The target is Cx9C motif-containing protein 4, mitochondrial, from Microbotryum, possibly just one domain of it: MAVSDNPPCQSEACAIQDCLMAKNYQETQCQDVIDRLYQCCEKMIKQNGTSTACPKPSVVDRKLREIKERK

The starting antibody Fv, numbered sequentially along each chain, is: VH: EVQLVESGGGLVQPKGSLKLSCAASGFTFDDYSMNWVRQAPGKGLEWVARILSESFLYVTYYADSVKDRFTISRDDSQSMLYLQMNNLKTEDTAMYYCVRYLFDYWGQGTSVTVSS VL: DIQMTQSPASLSASVGETVTITCRASGNVKKYLAWFQQKQGKSPQLLVYNADNLADGVPSRFSGSGSGTQYSLKINSLQPEDFGSYYCQHLKLKPWTFGGGTKLEIK

A model of the two together, with the target as the first chain:
Amino acid sequence: MAVSDNPPCQSEACAIQDCLMAKNYQETQCQDVIDRLYQCCEKMIKQNGTSTACPKPSVVDRKLREIKERK
Amino acid sequence: EVQLVESGGGLVQPKGSLKLSCAASGFTFDDYSMNWVRQAPGKGLEWVARILSESFLYVTYYADSVKDRFTISRDDSQSMLYLQMNNLKTEDTAMYYCVRYLFDYWGQGTSVTVSS
Amino acid sequence: DIQMTQSPASLSASVGETVTITCRASGNVKKYLAWFQQKQGKSPQLLVYNADNLADGVPSRFSGSGSGTQYSLKINSLQPEDFGSYYCQHLKLKPWTFGGGTKLEIK
Repeated sequence: MAVSDNPPCQSEACAIQDCLMAKNYQETQCQDVIDRLYQCCEKMIKQNGTSTACPKPSVVDRKLREIKERK
Repeated sequence: EVQLVESGGGLVQPKGSLKLSCAASGFTFDDYSMNWVRQAPGKGLEWVARILSESFLYVTYYADSVKDRFTISRDDSQSMLYLQMNNLKTEDTAMYYCVRYLFDYWGQGTSVTVSS
Repeated sequence: DIQMTQSPASLSASVGETVTITCRASGNVKKYLAWFQQKQGKSPQLLVYNADNLADGVPSRFSGSGSGTQYSLKINSLQPEDFGSYYCQHLKLKPWTFGGGTKLEIK
């Protein structure tokens, strides 16, 4: 779904805003939703896409390594 | 020890521009959302802008009174917060405070006067 | 937007008295509410967060209470250093608005 969004990964970015509202802007309670965005952005980059919902590829790669190390 | 030090205030004419800076130390700046809050002389406090951490994609929020005129930004490598103020109006005259995340630490402020 | 109505706007009291300052929110802020003290010529300092938790270093004569739309800051046994301005702020939704302030003066 996510890489087919317009812009790509918009559903995951919207979920972050939804989580922030639901968690009263307590950012640490939304880490799982953030992780899903970075996973979507990786998929989008592998398909040679771009999106305003995603950071630069180098940032995406770094954050995905951090997510894996947290596991 | 958390410290927030604002700079860049001054006297500017209406429709002019000014850029405020805030140097942060004593905490891991990269992990925190940051705010600007202002206080007009003899008046109360008004939240101006917030920028989220890199983990939250540096998303920004603005008060309606400054939207499209002010831009909040940050440089995590230098632990700096910025406020670019364009098209300034006399009602923007205030002390501007750099404020951490849930308003737990405040700088000493930098004064902005917008006057002909 | 949630608006904060703070009362009273000003208050005169003597050292040793107990005072209460109130804030009413235009919508339920679910205890996401903070209180600040601002002494003359200084920046604000956090006193209370989440409606009833004292920030580090704040004397126990300060207490916050409330829920829903109604919140209070109580100062027991006023000291000379307590005079100044007090502000509430909700942290429920953007914009994170402040009350109009209460100036606490020596009687």

All structures and outcomes here are computed predictions, not laboratory measurements.

What happens when VH changes from E to V at position 54? The mutant ranks better and becomes the parent. In CDR-H2, E54 makes salt bridges with target R62 and K63 and a backbone hydrogen bond to Y38. Valine gives these up and sits against target P55 and V59, a nonpolar patch that probably suits it. Meanwhile VH D30 takes over the pairing with R62.

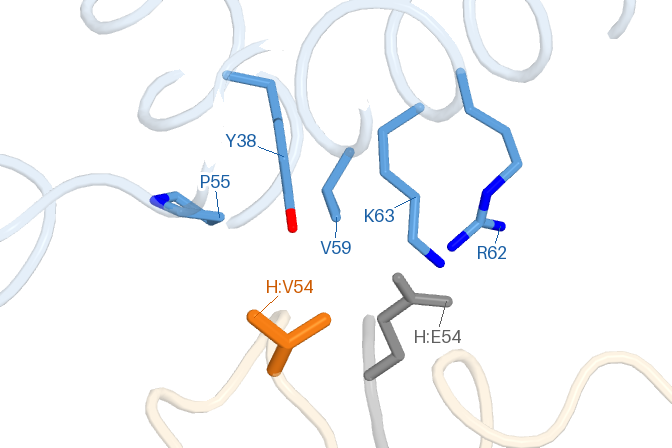
VH E to V at position 54, with the old side chain gray, the new one orange and target Y38, P55, V59, R62 and K63 blue. Dashes in these pictures mark polar contacts in a single prediction; the text follows the consensus of the predictions, so the two can differ.

How does Y to S at VL position 32 fare? It ranks worse. This CDR-L1 tyrosine lies against target Q26 and hydrogen-bonds to Q29. Serine only grazes Q26 and seems too short to reach Q29.

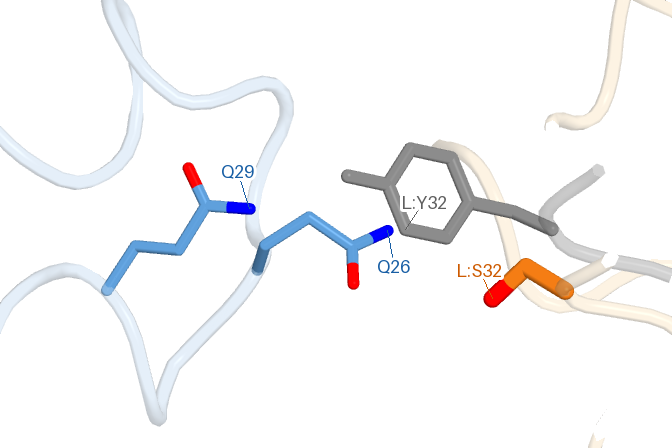
VL Y to S at position 32, beside target Q26 and Q29.

What about V to A at VH position 54, S to L at VH position 55 and K to D at VL position 30 together? The modelled interaction gets weaker. Alanine leaves target P55 and V59, though its backbone bonds to Y38. Leucine touches target I34, Y38 and K63 but lacks serine's hydrogen bond to Y38. VL position 30 hardly meets the target either way. The lost contacts may matter, but the substitutions cannot be separated.

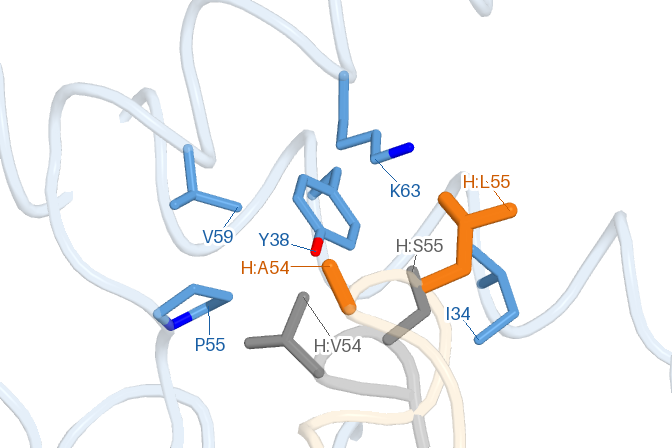
VH V to A at position 54 and S to L at 55, near target I34, Y38, P55, V59 and K63.

What does F to Y at VH position 56 do? It gives a poorer predicted binder. F56 nestles among target I16, L20, E27, C30 and I34. Tyrosine gains a hydrogen bond to the E27 backbone but loses C30, suggesting that this largely hydrophobic site accommodates a hydroxyl poorly.

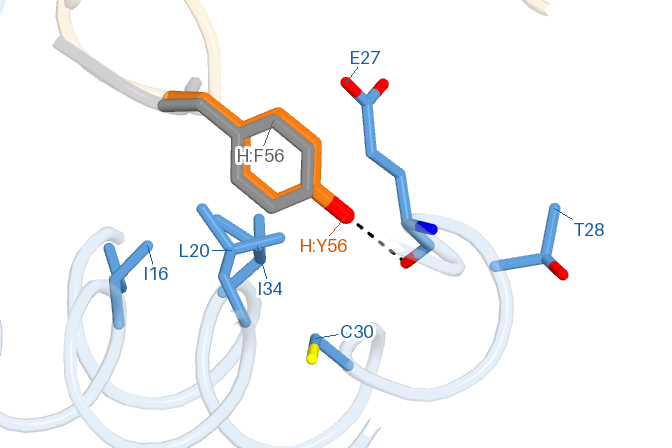
VH F to Y at position 56, among target I16, L20, E27, C30 and I34.

What follows from K to Y at position 92 and W to K at position 96, both in VL? The mutant ranks far better and is the new parent. In CDR-L3, Y92 keeps lysine's contact with target N24 and adds a hydrogen bond, while K96 mostly gives up tryptophan's contact with target Y25. VL L93 now bonds backbone to backbone with N24, and target E27 trades contact with VH Y101 for VH L52 and a salt bridge to VH R50. The pair may seat this target loop better, though neither substitution is tested alone.

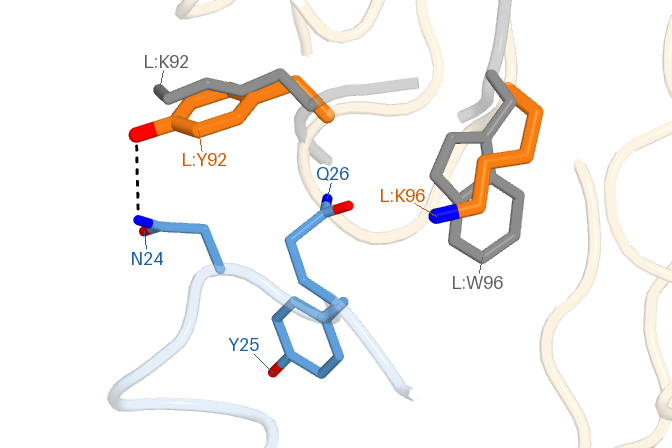
VL K to Y at position 92 and W to K at 96, with target N24, Y25 and Q26.

How does the design respond to Y to G at VH position 58? The modelled interaction gets far weaker. Neither residue holds a consistent target contact, so direct contacts do not explain this. Glycine may loosen CDR-H2; farther away, the bond between VL L93 and target N24 disappears.

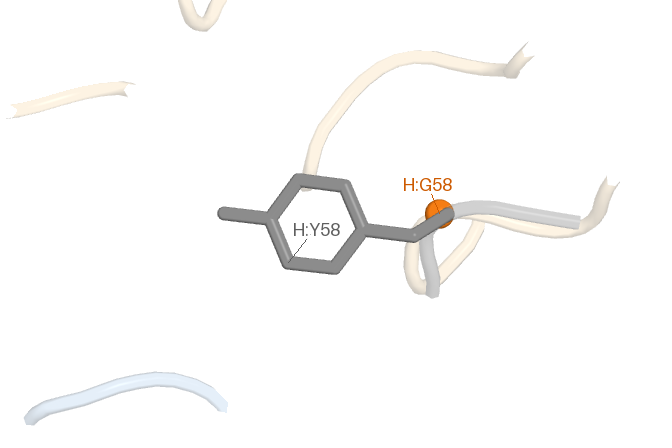
VH Y to G at position 58, with no target residue close enough to draw.

What is the effect of S to R at VH position 55? The mutant ranks far worse. Serine fits against target I34 and Y38 and hydrogen-bonds to the latter. With arginine the binder cannot be placed reliably, perhaps because a long, positive side chain is unwelcome near target K63.

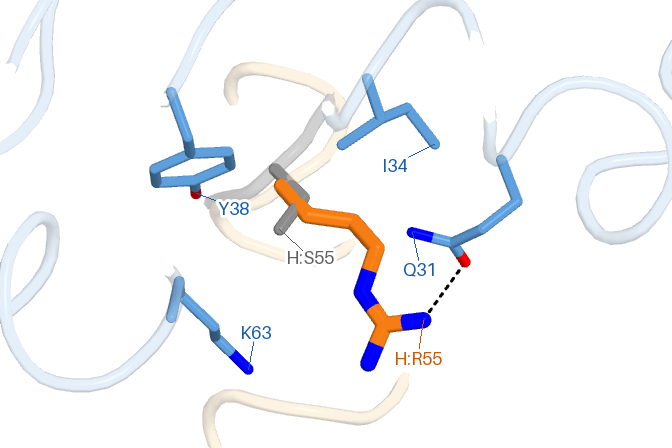
VH S to R at position 55, near target I34, Y38 and K63.

And L to M at VH position 57? The ranking is about the same, and the parent stays. Leucine touches target A13, whereas methionine touches target A53. One flexible nonpolar side chain apparently serves as well as the other.

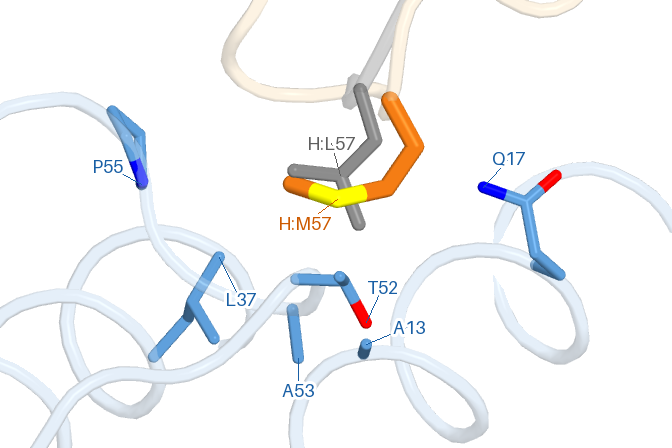
VH L to M at position 57, with target A13 and A53.

What comes of S to D at position 55 with F to L at position 56, both in VH? This is a far poorer predicted binder. Aspartate keeps the hydrogen bond to target Y38 and adds a salt bridge with K63, but leucine misses target I16 and C30, which phenylalanine reaches. An underfilled hydrophobic site is a plausible cause, though this mutant alone cannot show it.

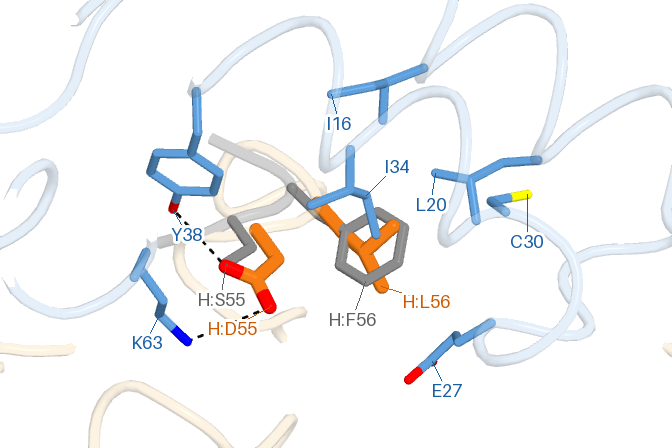
VH S to D at position 55 and F to L at 56, with target I16, L20, C30, Y38 and K63.

Where does D to P at VH position 30 lead? It ranks far worse. The CDR-H1 salt bridge with target R62 vanishes, and the binder adopts a different pose. Both the missing charge and proline's constrained backbone could contribute.

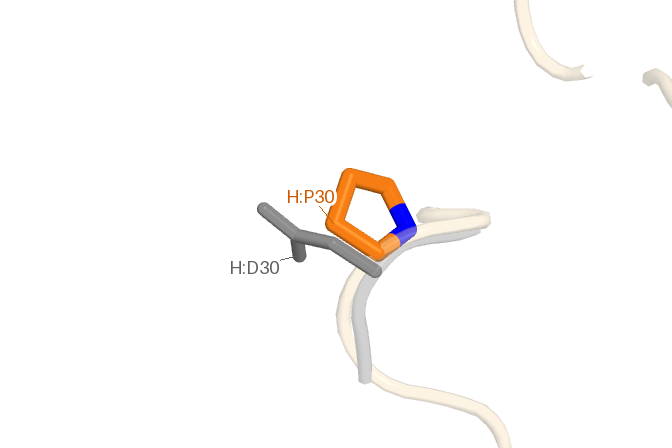
VH D to P at position 30, with the old binder overlaid on the new pose and no target residue near enough to draw.

What about D to N at VH position 31? The modelled interaction becomes much weaker. D31 pairs with target R62 and K63, despite the like charge of E66 nearby. Asparagine loses these salt bridges and only brushes target E27. Since the side chains are similar in size, charge is probably what counts.

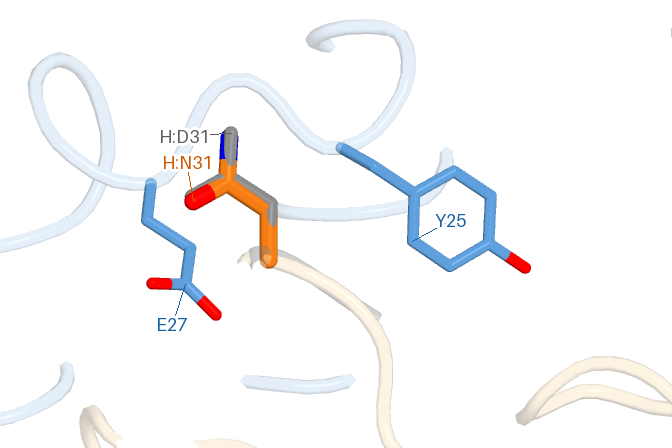
VH D to N at position 31, with the old binder overlaid on the new pose, near target Y25 and E27.

What does F to L at VH position 56 do by itself? It ranks far worse. Leucine retains target E27 and I34 but loses I16, L20 and C30. The pose shifts, and VH S55 no longer bonds to target Y38. The aromatic ring appears to anchor the loop, and its loss could account for the earlier double mutant's result.

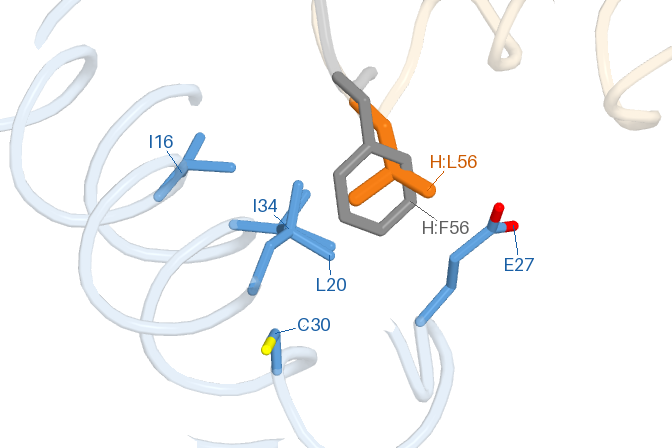
VH F to L at position 56, among target I16, L20, E27, C30 and I34.

How does S to H at VH position 33 compare? It is a poorer predicted binder. Serine hydrogen-bonds to target E27, while histidine merely rests against it. VH S55 also loses target I34 and Y38, so the larger ring may nudge neighboring CDR-H2.

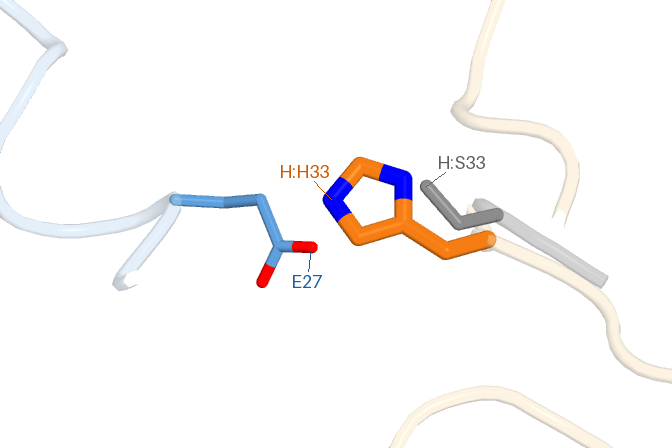
VH S to H at position 33, beside target E27.

What if T to N at VH position 28, L to M at VH position 52 and Y to H at VL position 32 are combined? The mutant ranks far worse. N28 drops a marginal contact with target R62, and M52 extends beyond target E27 to L20 and Y25. H32 hydrogen-bonds to target Q26 instead of Q29, and VL L93 loses its backbone bond to target N24. No single substitution can be blamed, but the extra methionine contacts do not rescue the combination.

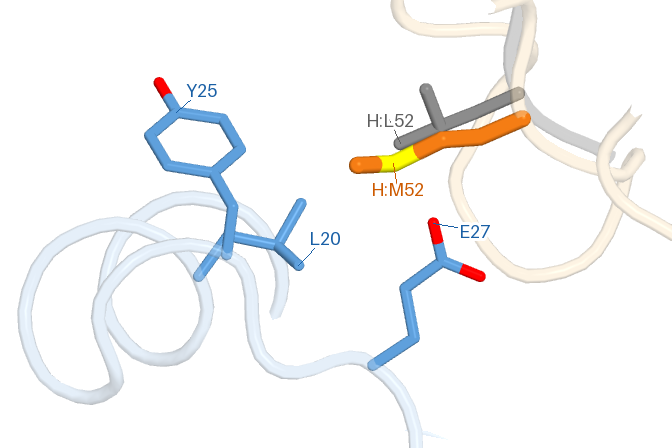
VH L to M at position 52, with target L20, Y25 and E27.

What results from R to N at position 50 and S to W at position 55, both in VH? The mutant ranks far worse, with no dependable placement on the target. Asparagine cannot reproduce the salt bridge from R50 to target E27, and tryptophan may crowd the space serine occupies by target I34 and Y38. Either could be responsible.

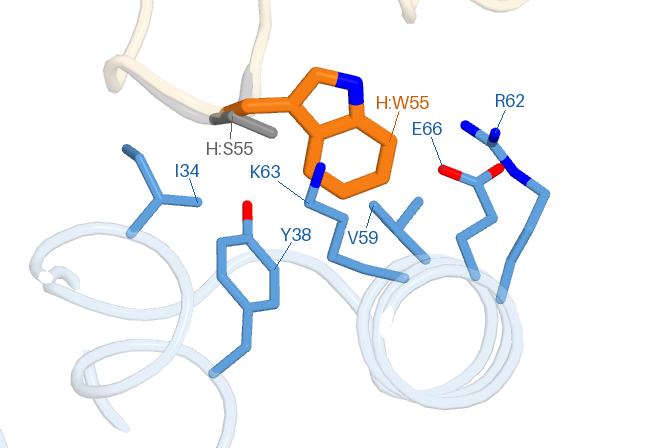
VH S to W at position 55, near target I34, Y38 and K63.

What happens with D to E at VH position 30, S to D at VH position 55 and L to R at VL position 91? The modelled interaction gets stronger, and the substitutions are kept. E30 preserves the salt bridge with target R62, and R91 the backbone hydrogen bond to target Q26. D55 still touches target I34 and bonds to Y38, while adding a salt bridge with K63. VH Y101 regains target E27, though VL Y92 loses its hydrogen bond to target N24. The added charge pair, now with VH F56 intact, may explain the gain, but it is not isolated.

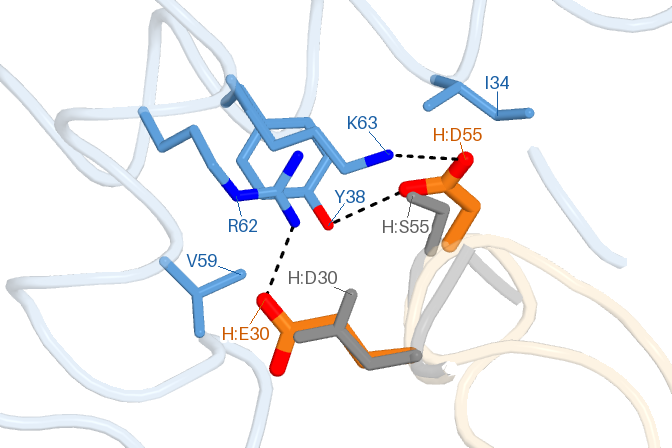
VH D to E at position 30 and S to D at 55, with target I34, Y38, R62 and K63.

This mutant is the best overall and a far better predicted binder than the start. It carries E30, V54 and D55 in VH and R91, Y92 and K96 in VL: VH: EVQLVESGGGLVQPKGSLKLSCAASGFTFEDYSMNWVRQAPGKGLEWVARILSVDFLYVTYYADSVKDRFTISRDDSQSMLYLQMNNLKTEDTAMYYCVRYLFDYWGQGTSVTVSS VL: DIQMTQSPASLSASVGETVTITCRASGNVKKYLAWFQQKQGKSPQLLVYNADNLADGVPSRFSGSGSGTQYSLKINSLQPEDFGSYYCQHRYLKPKTFGGGTKLEIK

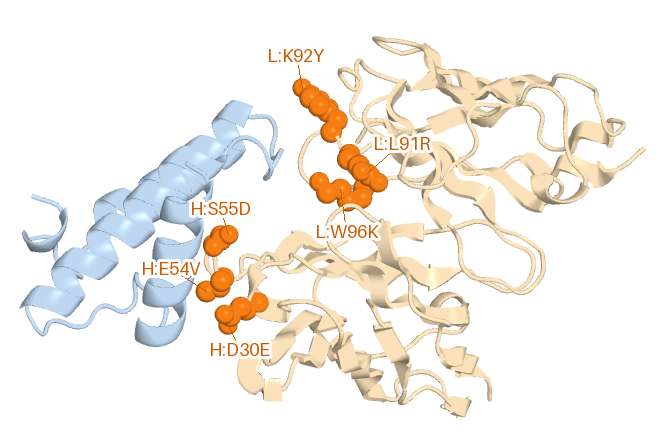
The final complex, with the target pale blue, the binder pale orange and side chains that differ from the start as orange spheres.

Against this target, the predictions favor phenylalanine at VH 56 to fill the site formed by target I16, L20, C30 and I34, and valine at VH 54 against target P55 and V59. They favor acidic residues at VH 30 and 31 facing target R62 and K63, and a compact hydrogen-bonding residue at VH 55, possibly best as aspartate. Along the target loop from N24 to Q29, the favored arrangement has VH S33 and R50 holding E27, VL Y32 reaching Q26 and Q29, and VL Y92 and L93 against N24, with lysine at VL 96. VH 57 accepts leucine or methionine.

The predictions disfavor leucine or tyrosine at VH 56, proline at VH 30, loss of charge at VH 31, arginine and perhaps other bulky residues at VH 55, histidine at VH 33 and serine at VL 32. They also argue against glycine at VH 58, even though that position makes no consistent contact with the target.